# Exploring a nanobody's interface with a DUF3572 protein

The surface that the nanobody covered was a mostly helical patch on a DUF3572 domain-containing protein from Kiloniellaceae. It offered a cluster of aliphatic side chains, along with a serine, a glutamine, an arginine and a tryptophan.

Target sequence: MISEKEQAEQLAASALSWIAQDPDRLGRFLAICGVGPAEIRERVGDPAFMGGILDFLLAHEPDLIEFAEWAGVEPSFPMQIRPALPGGEDYHYS

Starting nanobody: QVQLVESGGGLVQPGGSLRLSCAASGFTRKPIVMAWFRQAPGKEREGVSWLWTYDDDTTYVDSVKDRFTISRHNANNTVYLQMNMLKPEDTAIYYCAASTSILAKREPSDYDYWGQGTQVTVSS

Computed backbone of the complex, before any changes:
Amino acid sequence: MISEKEQAEQLAASALSWIAQDPDRLGRFLAICGVGPAEIRERVGDPAFMGGILDFLLAHEPDLIEFAEWAGVEPSFPMQIRPALPGGEDYHYS
Amino acid sequence: QVQLVESGGGLVQPGGSLRLSCAASGFTRKPIVMAWFRQAPGKEREGVSWLWTYDDDTTYVDSVKDRFTISRHNANNTVYLQMNMLKPEDTAIYYCAASTSILAKREPSDYDYWGQGTQVTVSS
């Protein structure tokens, strides 16, 4: 059984893989994070960066719903698991 | 079914050139990275070159830098490896590999999809 932190990290990696499928979505994500595309490879192991990926989804419900369908997860799951990564203390109870 | 099919291998003299192709099909999720690996007799499979599809960035191991070029044709999911100034030590089976995960780095274990390989032999 994997930990909530590992589940959150796996979900965040899946989300970024999905974001990268669409140049416009990727561009919005990178602009919000203030990083260039080459920095993705350096940052994907950083739990704080991974939390930021989930925050991107949680800030825009249509993206969240579309990602959830693509990934086969409940749309509520990203919010439920967000507290397992740094910066997620404000996400309590779903 | 996901398939990667390599072609373009063969026998070439030192200093010569070859162009390898990797035709990719069957992906429902676009690859995040396409890569070439090689395996010489008695050695472990090692990375050669990587192309990240979201920004078309490329990287190379030092031993092939400035001699090999990875590229792709956006319209047909085909990845190429142009190999110039070939040396006997480049002799190996060359494999095309792909991953759909943003976490993939440069190690063979990061790749879930592999072709069957194409032989490159550099000999006089």

Residues are numbered sequentially along each chain, without an antibody numbering scheme. At the start, the binder's CDR1 loop met target Gln21 and Trp70. CDR2 covered target Leu26, Pro37, Ile40 and Arg41, while CDR3 lay against target Ala13, Leu16, Ser17, Ile40 and Val44.

Every structure and effect described here came from computation, and none was measured. Each mutant carried one substitution in the binder and was compared with the template, meaning the best design up to that point.

## 1. Leucine 103 to asparagine

At first look, changing leucine 103 to asparagine seemed to hurt predicted binding. In CDR3, the leucine had rested against target Ala13 and Val44, which the asparagine hardly reached. A polar amide was probably a poor partner for these nonpolar side chains, and the starting design remained the template.

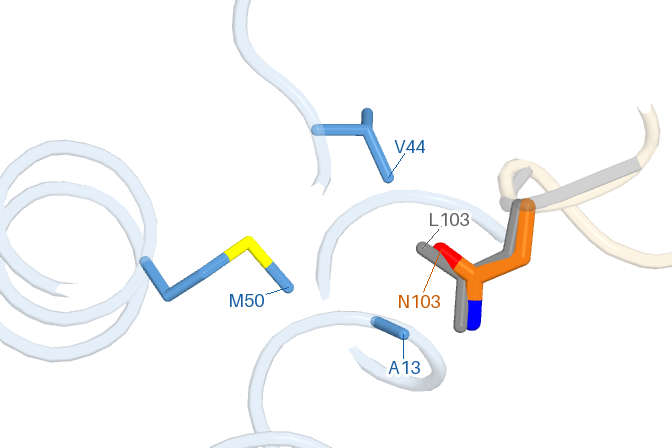
Leucine 103 to asparagine, with the old side chain gray, the new one orange, and target Ala13, Val44 and Met50 blue. The close-ups each come from a single predicted structure, whose polar contacts are dashed; the text counts only contacts that most of the models share.

## 2. Aspartate 57 to histidine

After the substitution of aspartate 57 to histidine, predicted affinity was higher. This CDR2 position lost its salt bridge to target Arg41 but stayed in contact with it. A histidine ring can lie against an arginine's flat guanidinium group, which may have been more useful here, since binder Asp55 already supplied a negative charge. His57 was carried forward.

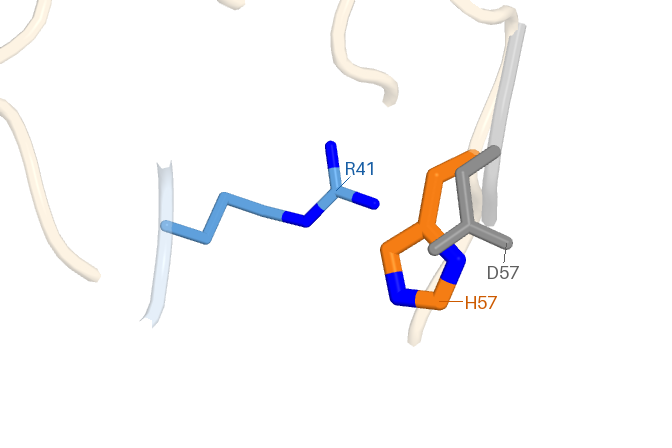
Aspartate 57 to histidine, beside target Arg41.

## 3. Aspartate 55 to leucine

With aspartate 55 changed to leucine, computed affinity fell sharply. The aspartate had touched target Pro37 and formed a salt bridge with target Arg41, whereas the mutant could not be placed reliably on the target. Losing the charge pair was a plausible cause, and Asp55 stayed.

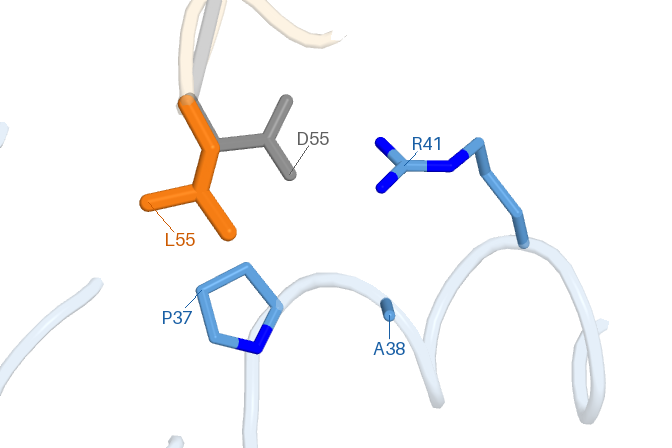
Aspartate 55 to leucine, laid onto the template's pose near target Pro37, Ala38 and Arg41.

## 4. Tyrosine 54 to serine

Taken on its own, tyrosine 54 to serine appeared to strongly disfavor modelled binding. The tyrosine had nestled against target Leu26, Pro37, Ile40 and, in this template, Ala20, while hydrogen bonding to Arg41. No dependable pose emerged for the mutant, which was dropped. Serine kept a hydroxyl but presumably lacked the reach and surface of the ring.

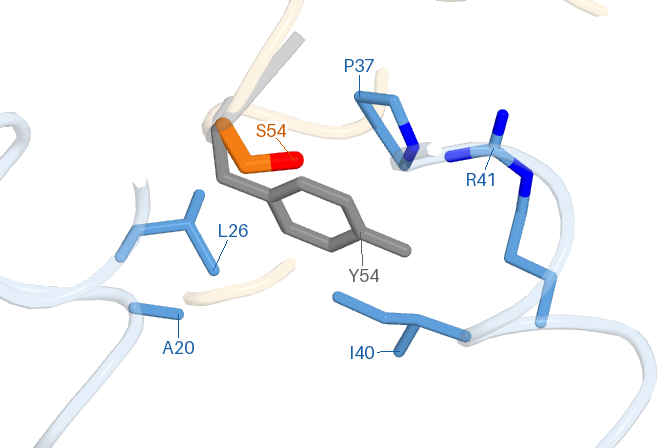
Tyrosine 54 to serine, laid onto the template's pose near target Ala20, Leu26, Pro37, Ile40 and Arg41.

## 5. Arginine 29 to asparagine

The predicted affinity of the arginine 29 to asparagine mutant increased. The CDR1 arginine had leaned on target Trp70 and hydrogen bonded to its backbone. Asparagine also touched and hydrogen bonded to Trp70, and added contact with target Gln21. A shorter, uncharged side chain may have fitted more comfortably beside the two. Asn29 joined His57 in the template.

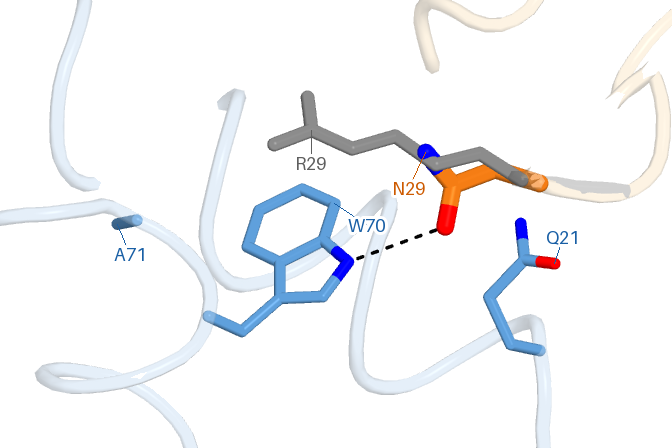
Arginine 29 to asparagine, with target Gln21, Trp70 and Ala71.

## 6. Histidine 57 to threonine

Set against the template, the histidine 57 to threonine mutant was predicted to bind worse. Threonine kept contact with target Arg41 and even added a hydrogen bond to it, so the contacts alone did not explain the decline. The ring's broad face may have been worth more than that bond, and His57 was retained.

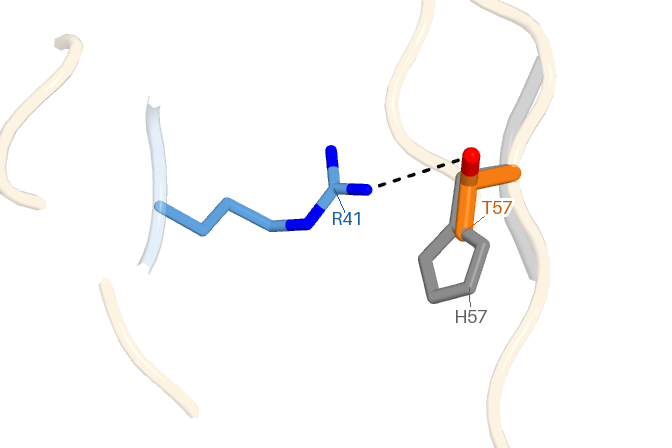
Histidine 57 to threonine, beside target Arg41.

## 7. Isoleucine 102 to leucine

Changing isoleucine 102 to leucine seemed to hurt predicted binding badly. Isoleucine had fitted against target Ala13, Leu16, Ser17, Ile40 and Val44. Leucine kept its backbone hydrogen bond to Ser17 but packed only against Leu16 and Ile40. A new hydrogen bond from binder Tyr54 to the backbone of target Pro37 did not compensate. Because these side chains are isomers, the loss pointed to shape: isoleucine branches at the beta carbon, leucine one carbon farther out. Ile102 stayed.

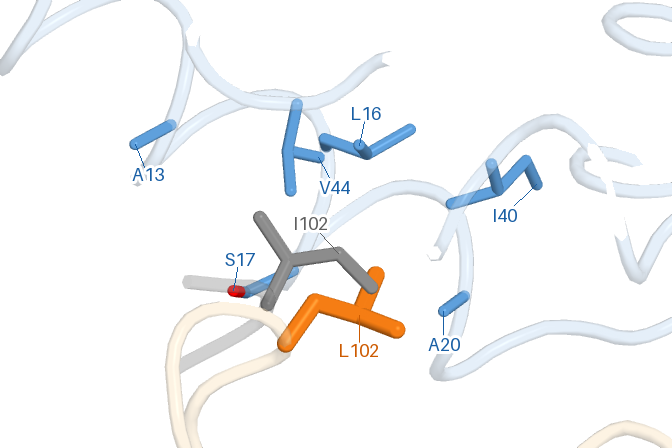
Isoleucine 102 to leucine, among target Ala13, Leu16, Ser17, Ala20, Ile40 and Val44.

## 8. Lysine 105 to arginine

After lysine 105 was changed to arginine, computed affinity was about the same. The CDR3 lysine had hydrogen bonded to the backbone of target Arg41, and arginine reached the backbone of target Val44 as well. The extra bond may have done little more than replace one with water. The template kept Lys105.

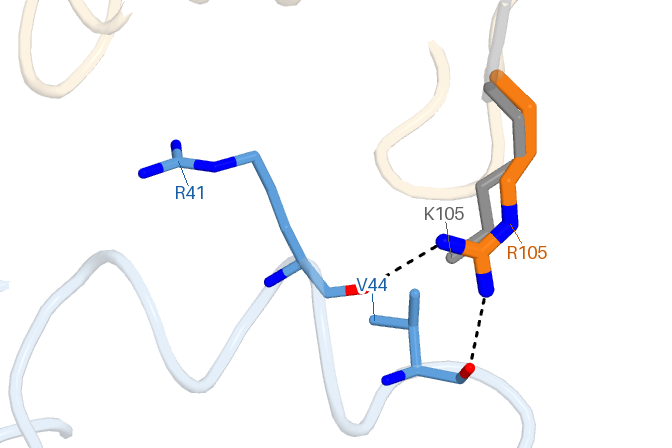
Lysine 105 to arginine, with target Arg41 and Val44.

## 9. Tyrosine 54 to leucine

With tyrosine 54 changed to leucine, expected affinity fell steeply. Leucine only grazed target Ala20, Leu26, Pro37 and Ile40, and the hydrogen bond to target Arg41 disappeared. Hydrophobic character alone apparently could not replace a long, flat ring with a polar tip, so the substitution was discarded.

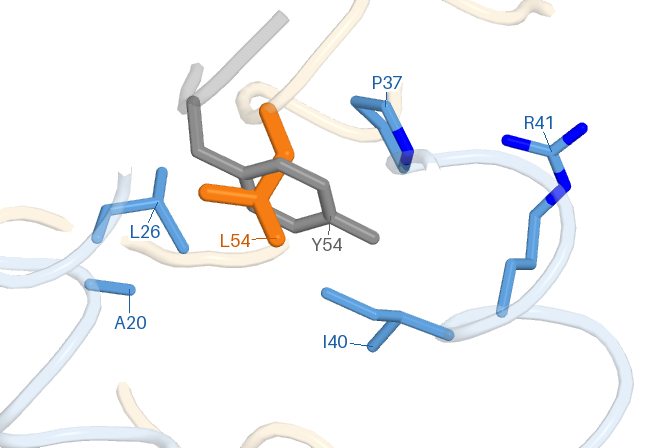
Tyrosine 54 to leucine, with target Ala20, Leu26, Pro37, Ile40 and Arg41.

## 10. Histidine 57 to aspartate

In isolation, reverting histidine 57 to aspartate appeared to disfavor predicted binding. The salt bridge to target Arg41 returned, yet histidine kept its advantage, now with binder Asn29 present, and stayed in the template. Charge pairs carry a cost in shedding water, which this one may not have repaid.

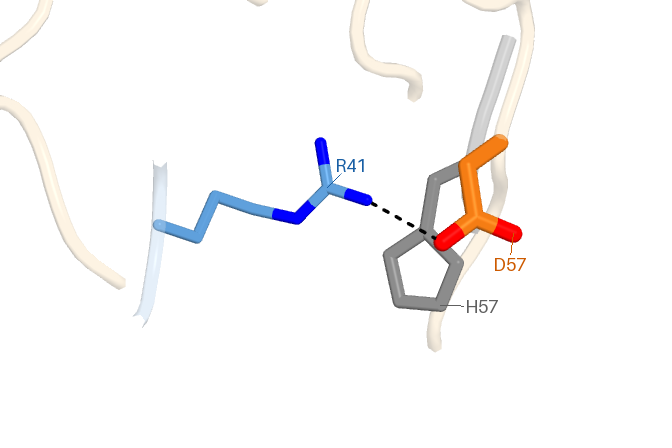
Histidine 57 to aspartate, beside target Arg41.

## 11. Asparagine 29 to glutamine

The modelled affinity of the asparagine 29 to glutamine mutant was essentially maintained. The longer amide still lay against target Gln21 and Trp70 but lost the hydrogen bond to Trp70, suggesting that this bond contributed little. With no clear gain, Asn29 remained.

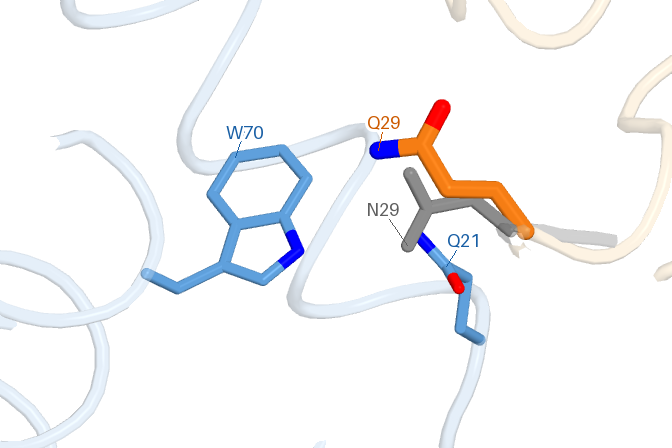
Asparagine 29 to glutamine, with target Gln21 and Trp70.

## 12. Tyrosine 54 to glutamine

Compared with the template, the tyrosine 54 to glutamine mutant was judged far worse in predicted binding. Glutamine held on to target Leu26 but lost Pro37, Ile40 and the bond to Arg41. Elsewhere, binder Ile32 gained contact with target Ser17, and binder Asn29 no longer packed against target Trp70. A flexible amide seemed unable to do the ring's work, and Tyr54 stayed.

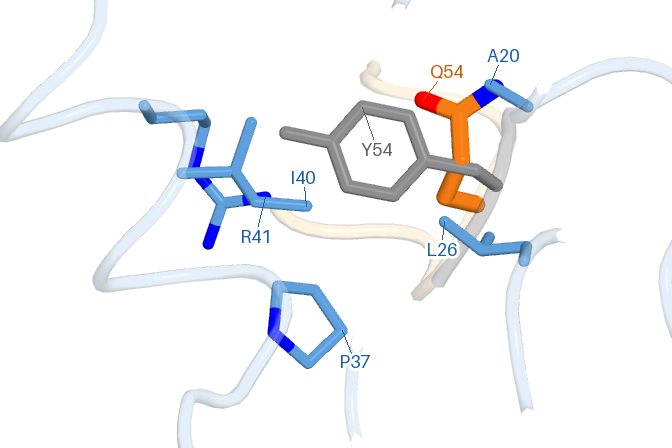
Tyrosine 54 to glutamine, with target Ala20, Leu26, Pro37, Ile40 and Arg41.

## 13. Isoleucine 102 to valine

On a quick pass, isoleucine 102 to valine seemed neutral for predicted binding. Valine preserved the contacts with target Ala13, Leu16, Ser17, Ile40 and Val44, including the backbone hydrogen bond to Ser17. It shares the beta branch that leucine lacks, which supported the idea that branching mattered more than size. The template was unchanged.

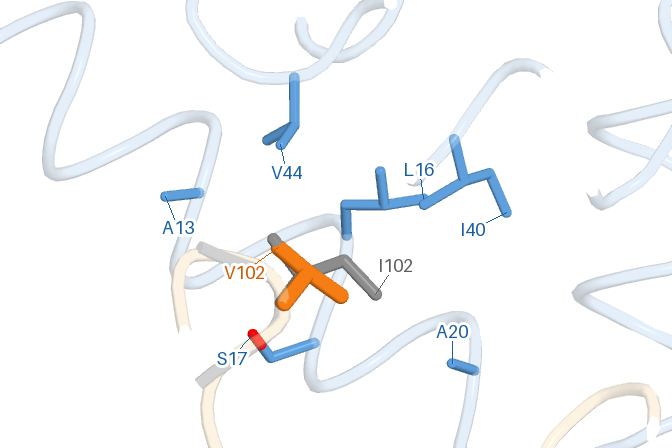
Isoleucine 102 to valine, among target Ala13, Leu16, Ser17, Ala20, Ile40 and Val44.

## 14. Lysine 30 to glycine

After lysine 30 was changed to glycine, predicted affinity was lower. In this background, neither residue did more than brush target Gln21. However, neighboring binder Asn29 lost its packing and hydrogen bond with target Trp70 and bonded to Gln21 instead. Glycine may have acted indirectly by loosening CDR1, and Lys30 was kept.

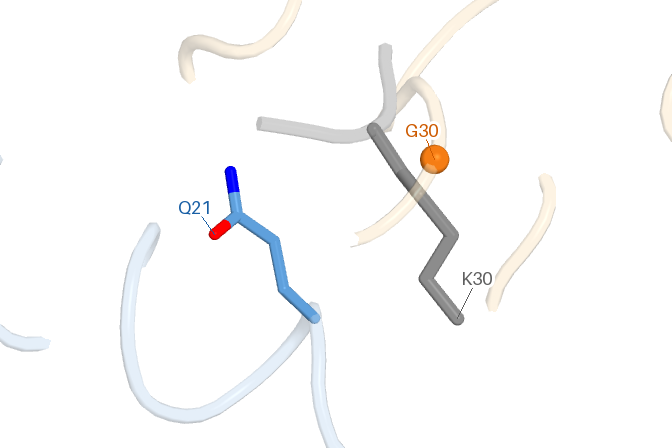
Lysine 30 to glycine, near target Gln21.

## 15. Aspartate 55 to glutamate

With aspartate 55 changed to glutamate, computed affinity dropped a long way. The mutant had no trustworthy pose, so its contacts could not be read. Since glutamate kept the charge, the fit against target Pro37 and Arg41 probably also depended on the length of the side chain. Asp55 remained.

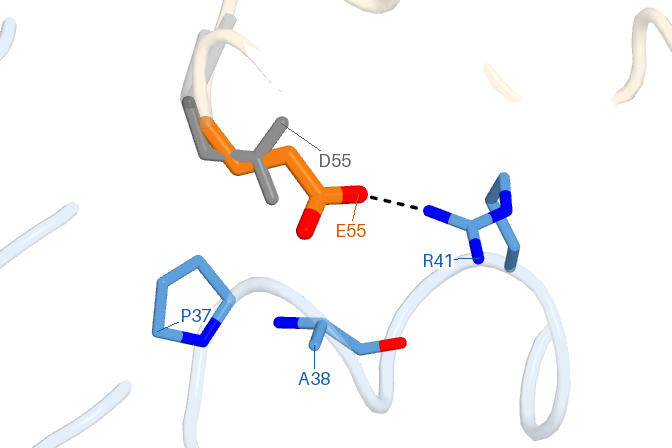
Aspartate 55 to glutamate, laid onto the template's pose near target Pro37, Ala38 and Arg41.

## 16. Asparagine 29 to leucine

By itself, asparagine 29 to leucine appeared neutral for modelled binding. Leucine sat against target Gln21 and Trp70 without asparagine's hydrogen bond. Asparagine, glutamine and leucine thus fared alike, suggesting that an uncharged, medium-sized residue touching both partners was sufficient. The template retained Asn29.

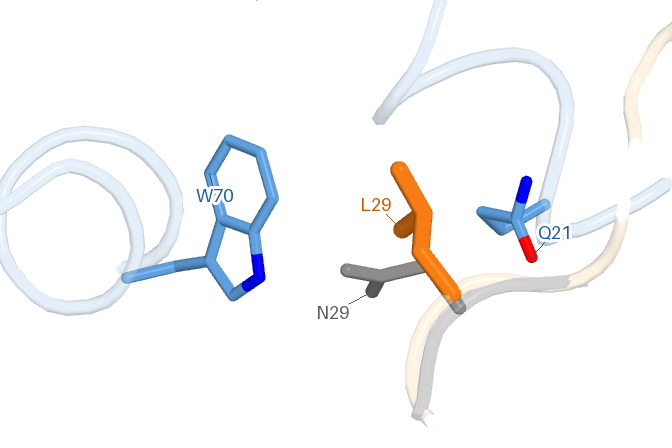
Asparagine 29 to leucine, with target Gln21 and Trp70.

## 17. Tryptophan 52 to asparagine

The predicted affinity of the tryptophan 52 to asparagine mutant decreased greatly. The CDR2 tryptophan had pressed against target Arg41, which asparagine scarcely met. The pose shifted, binder Tyr54 lost its hydrogen bond to that arginine, and binder Ile102 lost contact with target Ala13 and Val44. The large indole probably helped seat the whole nanobody, and it was kept.

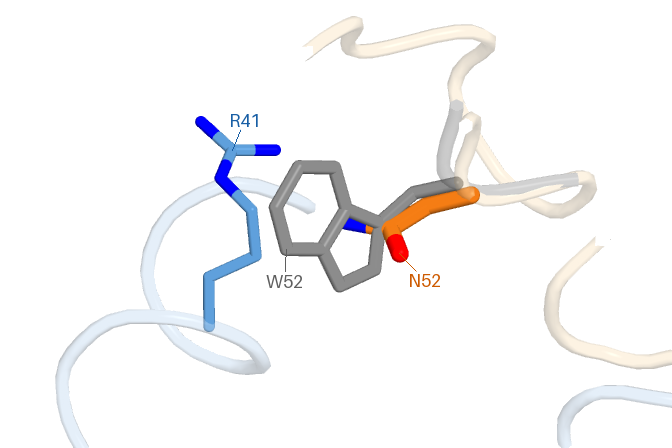
Tryptophan 52 to asparagine, beside target Arg41.

## 18. Aspartate 55 to glycine

Weighed against the template, the aspartate 55 to glycine mutant was predicted to bind far worse. Glycine removed the side chain that had met target Pro37 and Arg41, and the binder's placement became uncertain. Together with leucine and glutamate, this suggested a need for both aspartate's charge and its geometry. The template stood.

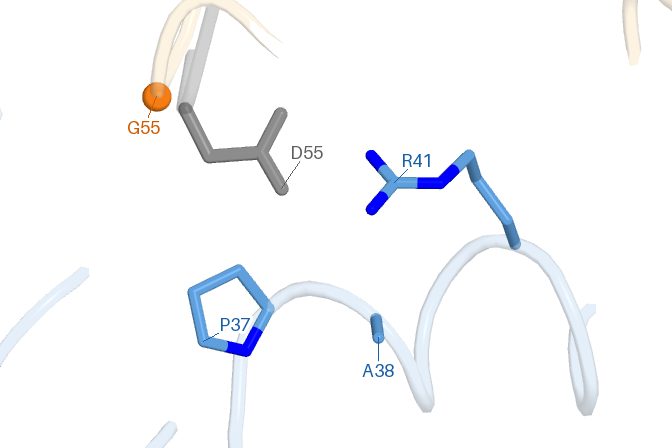
Aspartate 55 to glycine, laid onto the template's pose near target Pro37, Ala38 and Arg41.

## 19. Histidine 57 to asparagine

Changing histidine 57 to asparagine seemed to hurt computed binding. Both residues lay against target Arg41, so the contacts offered no clear explanation. Histidine had now outperformed aspartate, threonine and asparagine, consistent with a preference for a ring here, and it stayed.

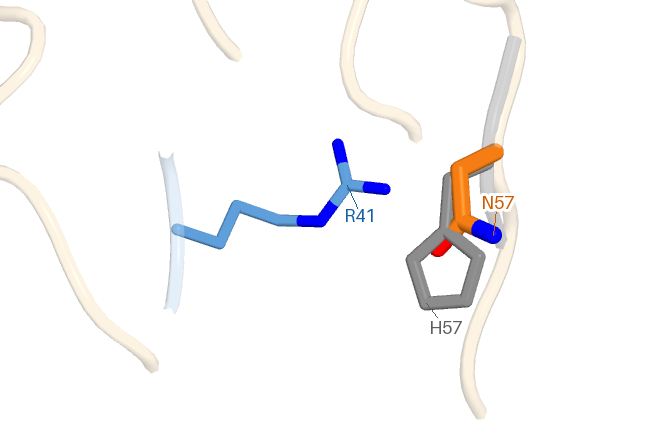
Histidine 57 to asparagine, beside target Arg41.

## What this target wanted from a binder

The best design carried two substitutions, aspartate 57 to histidine and arginine 29 to asparagine. Its predicted binding was far better than that of the starting nanobody, and its interface was modelled with confidence.

Final nanobody: QVQLVESGGGLVQPGGSLRLSCAASGFTNKPIVMAWFRQAPGKEREGVSWLWTYDDHTTYVDSVKDRFTISRHNANNTVYLQMNMLKPEDTAIYYCAASTSILAKREPSDYDYWGQGTQVTVSS

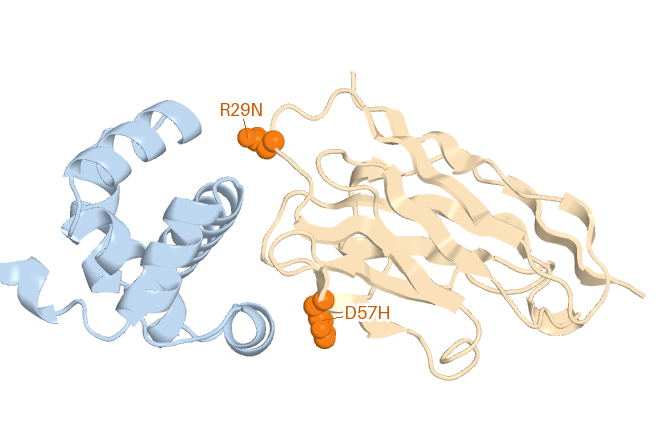
The final complex, with the target pale blue, the binder pale orange, and the substituted side chains Asn29 and His57 as orange spheres.

The predictions favored a CDR2 built around target Arg41. That meant a bulky tryptophan at binder position 52, a tyrosine at 54 that also covered target Leu26, Pro37 and Ile40, an aspartate at 55 for the salt bridge, and a histidine at 57.

In CDR3, they favored beta-branched isoleucine or valine at 102 and nonpolar leucine at 103, covering the patch around target Ala13 and Val44. Lysine and arginine served about equally at binder position 105. In CDR1, they favored a medium-sized, uncharged residue at 29 against target Gln21 and Trp70, and lysine over glycine at binder position 30.

The changes most worth avoiding, by predicted cost, were removing the rings at binder positions 52 and 54, replacing Asp55 even with glutamate, and moving the branch point at 102. An added hydrogen bond or salt bridge was not enough to improve predicted binding, which seemed to depend heavily on side chain shape.